Shaping a minibinder against FtsE

FtsE is the ATP-binding subunit of the bacterial cell division complex FtsEX. The site considered here combines a hydrophobic patch of leucine, valine and isoleucine with neighboring loops, arginines and phenylalanines.

Target sequence: MVRFENVSKTFPNRKQALYSVNFTIDDGEFVFLVGPSGAGKTTILRLIFRELIPTGGSIFVDALEVNKLKSKEVPYLRRKIGYIFQDFKILHSRTVAENIAVTLEILDKKKEEIDEKVKDILKIINLEDKKDYFPVQLSLGEIQRVAIGRAVVGDADIILADEPTGNLDPKTSWDIVKLLGNINKTGKTIIMATHNIDMVSSMKKRVLAVSGGKLVKTEKIVY

Starting binder, 63 residues: GLVEDLKKIVKKYGDDPEKLVAALKKLRDKIKKEYGADSEIYKEFRILVADLEPYYGYELFDR

Every structure and effect described here comes from prediction, and none from a binding measurement.

At the start, the binder's first helix rests mainly on target I106. Its third helix runs from target H92 past L91, T103 and L107 to R79, and its tail reaches R78, F49 and E51. Each candidate is made from, and compared with, the working design, the best so far.

The first candidate, E40Q/Y56W/R63W, is a poorer predicted binder. Q40 only grazes target H92, W56 leaves target L107, and W63 gives up the arginine's packing on target F49 and E51. The larger rings find no firm replacement contacts.

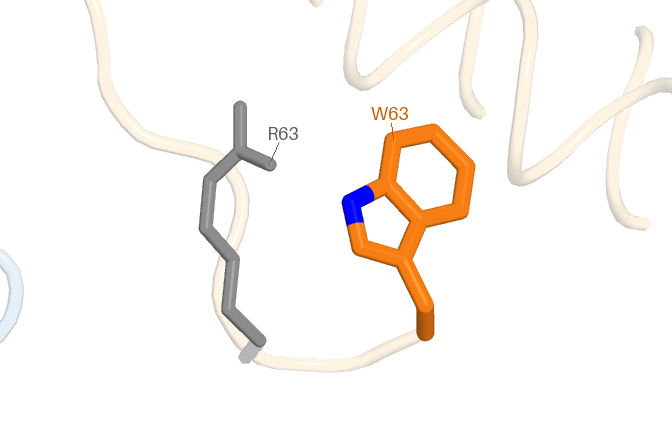
R63W, with the old binder laid onto the new pose: old side chains are gray, new ones orange and target residues blue, though none is near enough to appear here. Throughout, dashed lines are the polar contacts of just the one model drawn; the text goes by what most predictions agree on, which may be fewer bonds.

K43R/Y56F gives a predicted gain. Binder K43 had no steady partner, whereas R43 hydrogen-bonds to the backbone of target F88 and I90, a job that suits the several donors of a guanidinium group. F56 stays on target L107 without the hydroxyl, and binder E40 gains a hydrogen bond to target H92. Both substitutions enter the working design.

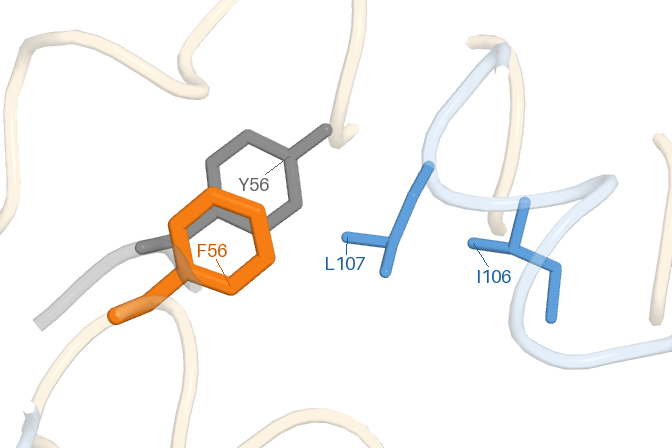
Y56F beside target I106 and L107.

With R43M/E53Q/Y55F, predicted binding is sharply reduced. Methionine cannot supply the side-chain hydrogen bonds of R43, a plausible cause, and binder E40 loses its bond to target H92. F55 still engages target R79 and L107, while position 53 stays marginal.

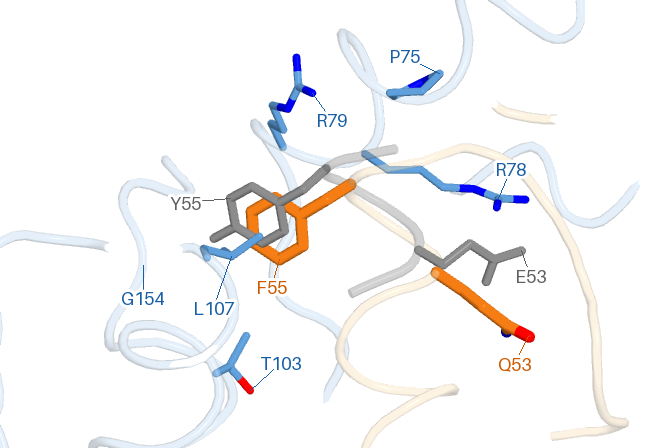
Y55F and E53Q near target R78, R79, T103 and L107.

D51E/P54V/Y55N brings a large predicted loss. Binder E51 keeps the hydrogen bond to target T103 and the salt bridge to R150, but no longer packs on T103. V54 loses the backbone bond to target R79; N55 makes one but lacks the ring that lay against that arginine. Binder E59 also parts from target R78.

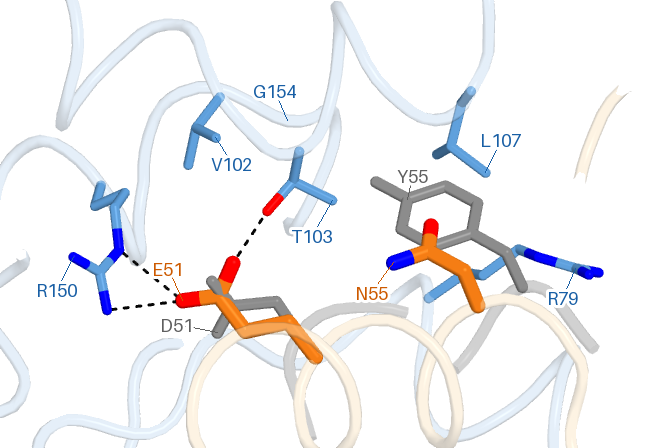
Y55N and D51E with target R79, T103, L107 and R150.

D51E/Y55F/R63T is predicted to destabilize the complex greatly. F55 preserves the tyrosine's packing, but T63 leaves target E51 and F85. Again the glutamate at binder position 51 loses packing on target T103, and the E59 salt bridge disappears. The extra methylene may fit poorly here, though it is never tested alone.

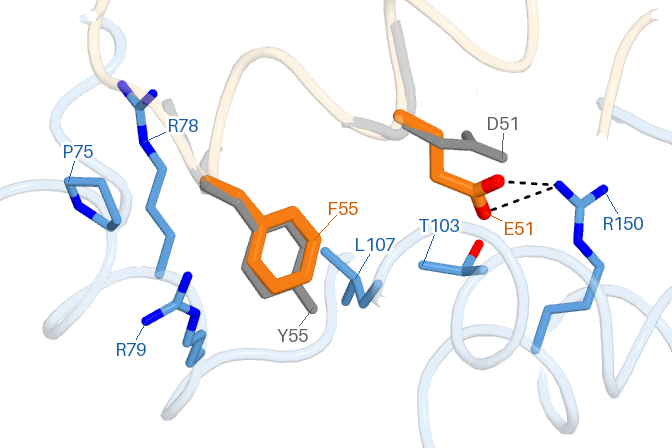
Y55F and D51E near target R79, T103 and R150, with the old binder laid onto the new pose.

For P17V/P54N/Y58F, predicted binding is improved. N54 packs on target F49 in place of proline's contacts with R78 and R79, while positions 17 and 58 make little or no contact. Elsewhere, binder V10 reaches target L107 and Y55 hydrogen-bonds to target K109. Removing a proline from the helix may let it settle better. All three substitutions are carried forward.

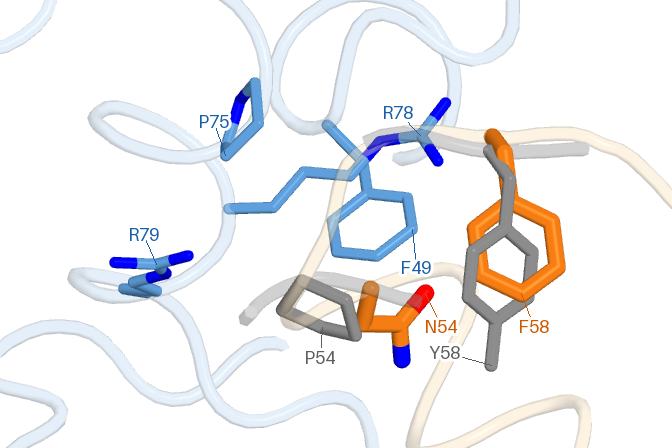
P54N and Y58F near target F49, R78 and R79.

K7M/I47V/L48Q is a far poorer predicted binder, and the model cannot place it reliably. In the working design, K7 lies on target I106, I47 on K89 and L91, and L48 on L91, V102 and I106. A polar amide amid those hydrophobic side chains is a likely liability.

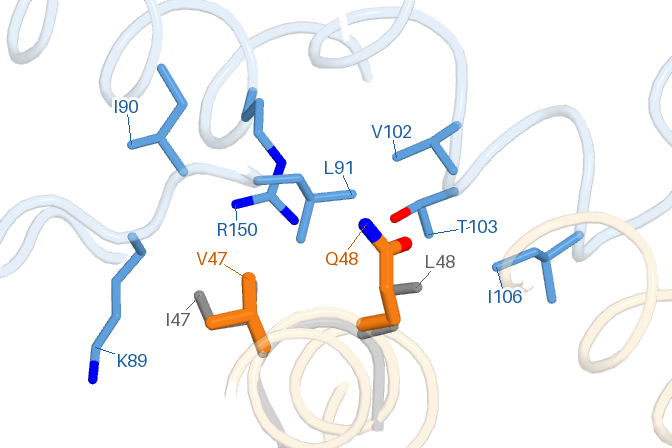
L48Q and I47V, laid onto the earlier pose, with target K89, L91, V102 and I106.

A predicted loss follows V10A/N54Q/E59K. The short A10 leaves target L107 and scarcely reaches I106, and K59 forfeits the salt bridge to target R78. Q54 still meets target F49, so thinner packing and the reversed charge are the likelier causes.

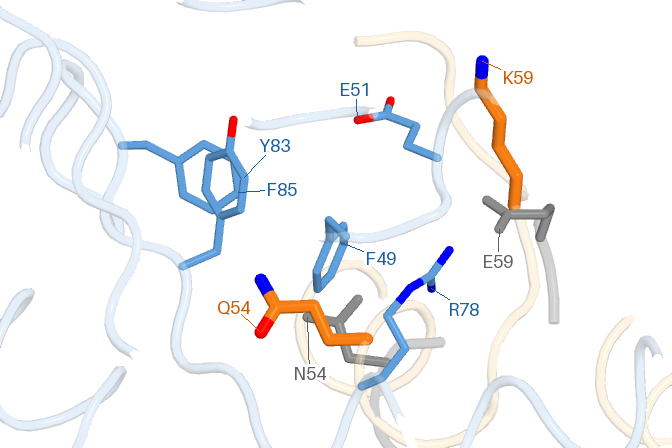
N54Q and E59K with target F49, E51 and R78.

E40F/L48E/L52V greatly reduces predicted binding. F40 trades target H92 for S93. E48 forms a salt bridge with target R94 but abandons V102 and I106, while V52 loses L107 and only brushes I106. Binder K7 and V10 also come off I106. The new ion pair apparently cannot pay for uncovering the hydrophobic patch.

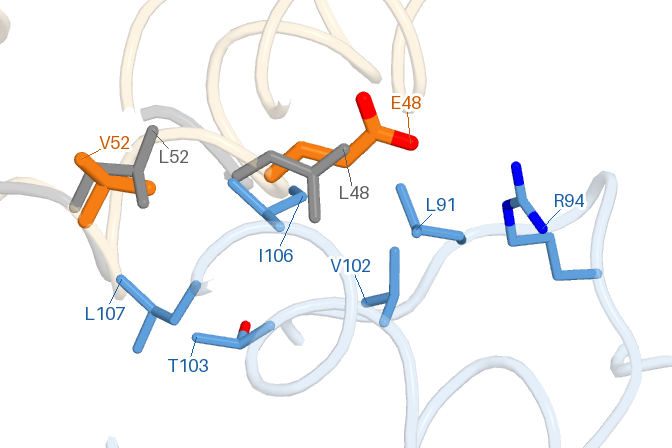
L48E and L52V with target L91, R94, V102, I106 and L107.

Y35H/E44D leaves predicted binding essentially unchanged. Position 35 has no steady target contact. The shorter D44 still packs on target L91 but drops the hydrogen bonds to H92 and S93, which suggests that these contribute little. The working design stays as it is.

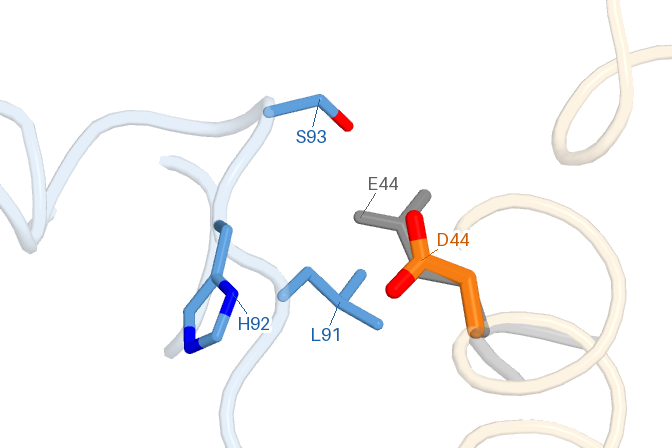
E44D beside target L91, H92 and S93.

V10L/Y55D/E59Y produces a steep predicted loss. L10 keeps target I106 but not L107, and D55 loses both the packing on target R79 and the bond to K109. Y59 swaps its salt bridge for packing and hydrogen bonds around target R50, E51 and R78, which do not rescue the combination.

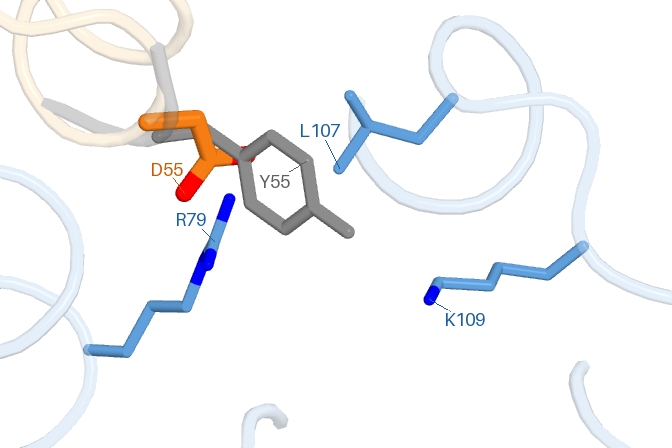
Y55D with target R79, L107 and K109.

E40D/L52N/Y55F is also a much poorer predicted binder. D40 loses target H92, and polar N52 hardly engages target I106 and L107, which leucine covered. F55 keeps L107 but loses target R79 and, lacking a hydroxyl, K109. Binder K7 and V10 again slip off the hydrophobic patch.

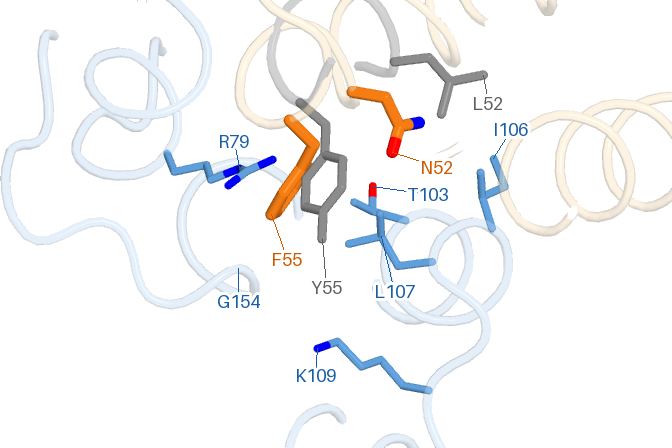
Y55F and L52N with target R79, I106, L107 and K109.

V3L/E44Y/F58N is predicted to destabilize the complex substantially. L3 shifts from target R94 to I106 while keeping V102, Y44 retains the hydrogen bonds to target H92 and S93, and position 58 remains peripheral. Binder E40 loses H92, but the contacts do not explain a drop this large.

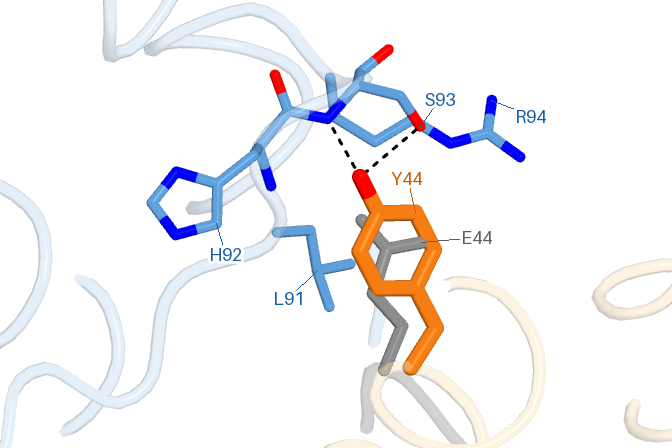
E44Y with target L91, H92, S93 and R94.

Predicted binding falls steeply with E40D/N54D/F56I. D54 adds a salt bridge to target R78 and I56 stays on L107, but D40 loses H92. Binder V10 leaves target L107 and Y55 leaves K109, suggesting that a local gain comes with a poorer fit along the interface.

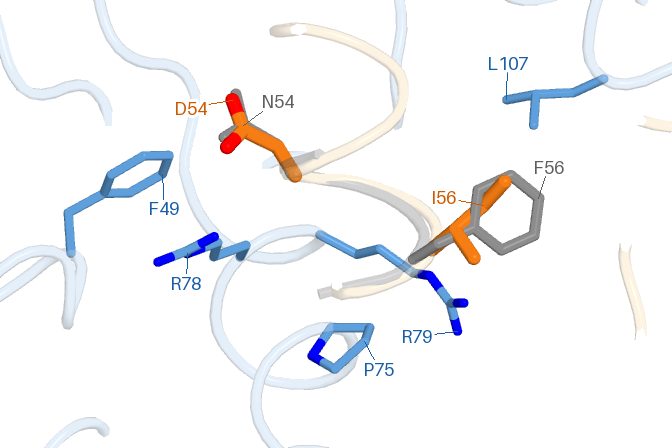
N54D and F56I with target F49, R78 and L107.

L6Y/K7I/E44R gives a large predicted loss, with no dependable bound structure. Binder L6 and K7 previously packed on target I106, where a tyrosine may be too bulky. R44 would also put positive charge near target R94, though the causes cannot be separated.

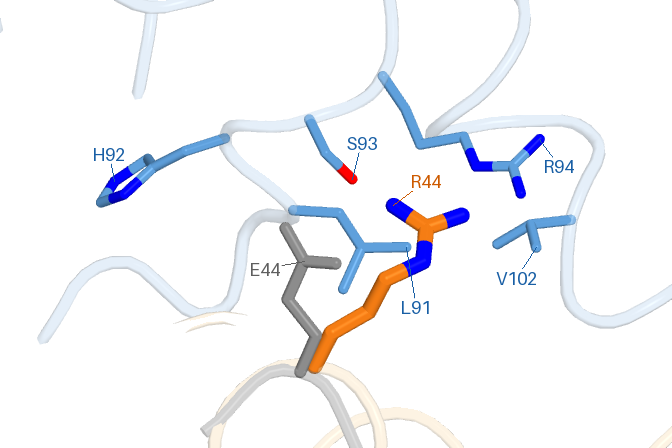
E44R, laid onto the earlier pose, near target L91, H92, S93 and R94.

With L6K/R43Y/E59K, predicted binding is greatly reduced, and the placement is again uncertain. The substitutions replace a leucine on target I106 with a charge, remove the arginine bonded to the target backbone at F88 and I90, and reverse the charge facing target R78. Any of these could contribute.

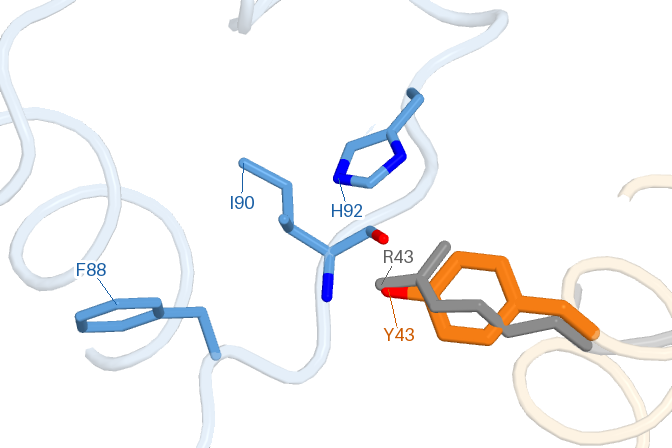
R43Y, laid onto the earlier pose, near target F88, I90 and H92.

E44D/A50W/E53Q is predicted to stabilize the complex. Where binder A50 had no steady contact, W50 packs its broad ring on target F49 and F85. Binder R63 also gains contacts with target R46 and Y83. D44 keeps only target L91, E40 loses H92, and Q53 stays marginal. Since E44D appeared earlier in a neutral candidate, the tryptophan is the likeliest source of the gain. All three join the working design.

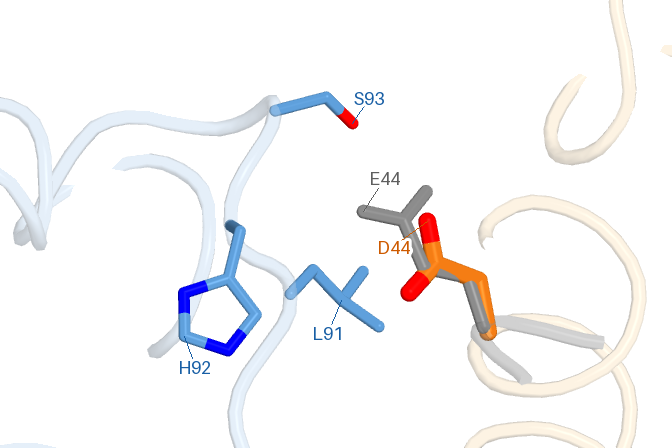
E44D next to target L91, H92 and S93.

D44E/N54L/E59D makes no appreciable difference to predicted binding. E44 restores the hydrogen bonds to target H92 and S93, and binder E40 regains H92. L54 packs on target F49 and R78 without asparagine's hydrogen bond to R78, and D59 keeps the salt bridge. These positions seem to allow some latitude, and the working design is retained.

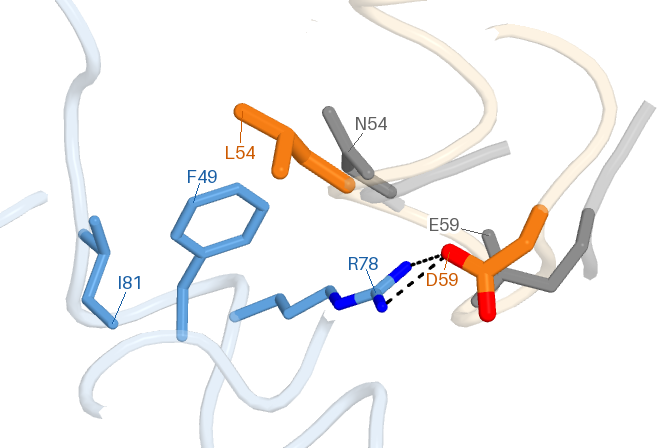
N54L and E59D with target F49, R78 and I81.

The best design overall carries P17V/K43R/E44D/A50W/E53Q/P54N/Y56F/Y58F. It is a far better predicted binder than the starting design, and its interface is modelled with confidence.

Final binder: GLVEDLKKIVKKYGDDVEKLVAALKKLRDKIKKEYGADSEIYRDFRILVWDLQNYFGFELFDR

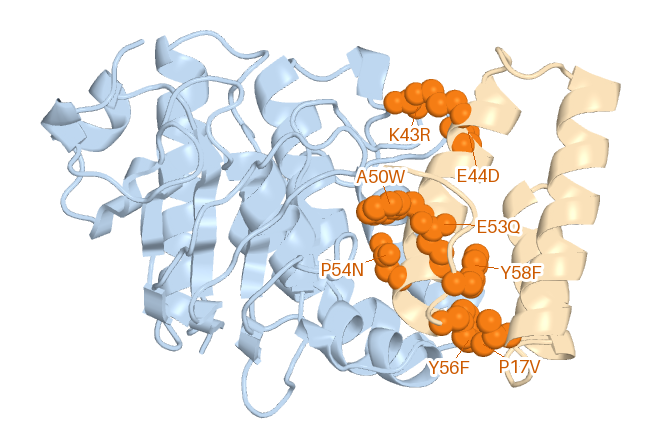
The final complex, with the target pale blue, the binder pale orange and side chains that differ from the start as orange spheres.

Because substitutions come in groups, preferences at single positions remain inferences. The predictions favor continuous nonpolar cover of target L91, V102, I106 and L107, supplied by binder V3, L6, V10, I47, L48, L52 and F56. They also favor a large aromatic at binder position 50 against target F49 and F85, and tyrosine at 55, whose ring lies on target R79 and L107 while its hydroxyl can reach K109.

Around this core, the favored polar residues are arginine at 43 for the target backbone at F88 and I90, aspartate at 51 for target T103 and R150, and an acid at 59 for target R78. Arginine at 63 holds the tail against target E51, Y83 and F85. Either acid appears acceptable at 44, as does asparagine or leucine at 54.

The predictions argue against polar or charged replacements at binder positions 6, 48 and 52, smaller side chains at 10 and 52, lysine at 59, and loss of R43 or Y55. Nor do they reward candidates that gain a salt bridge while giving up hydrophobic packing.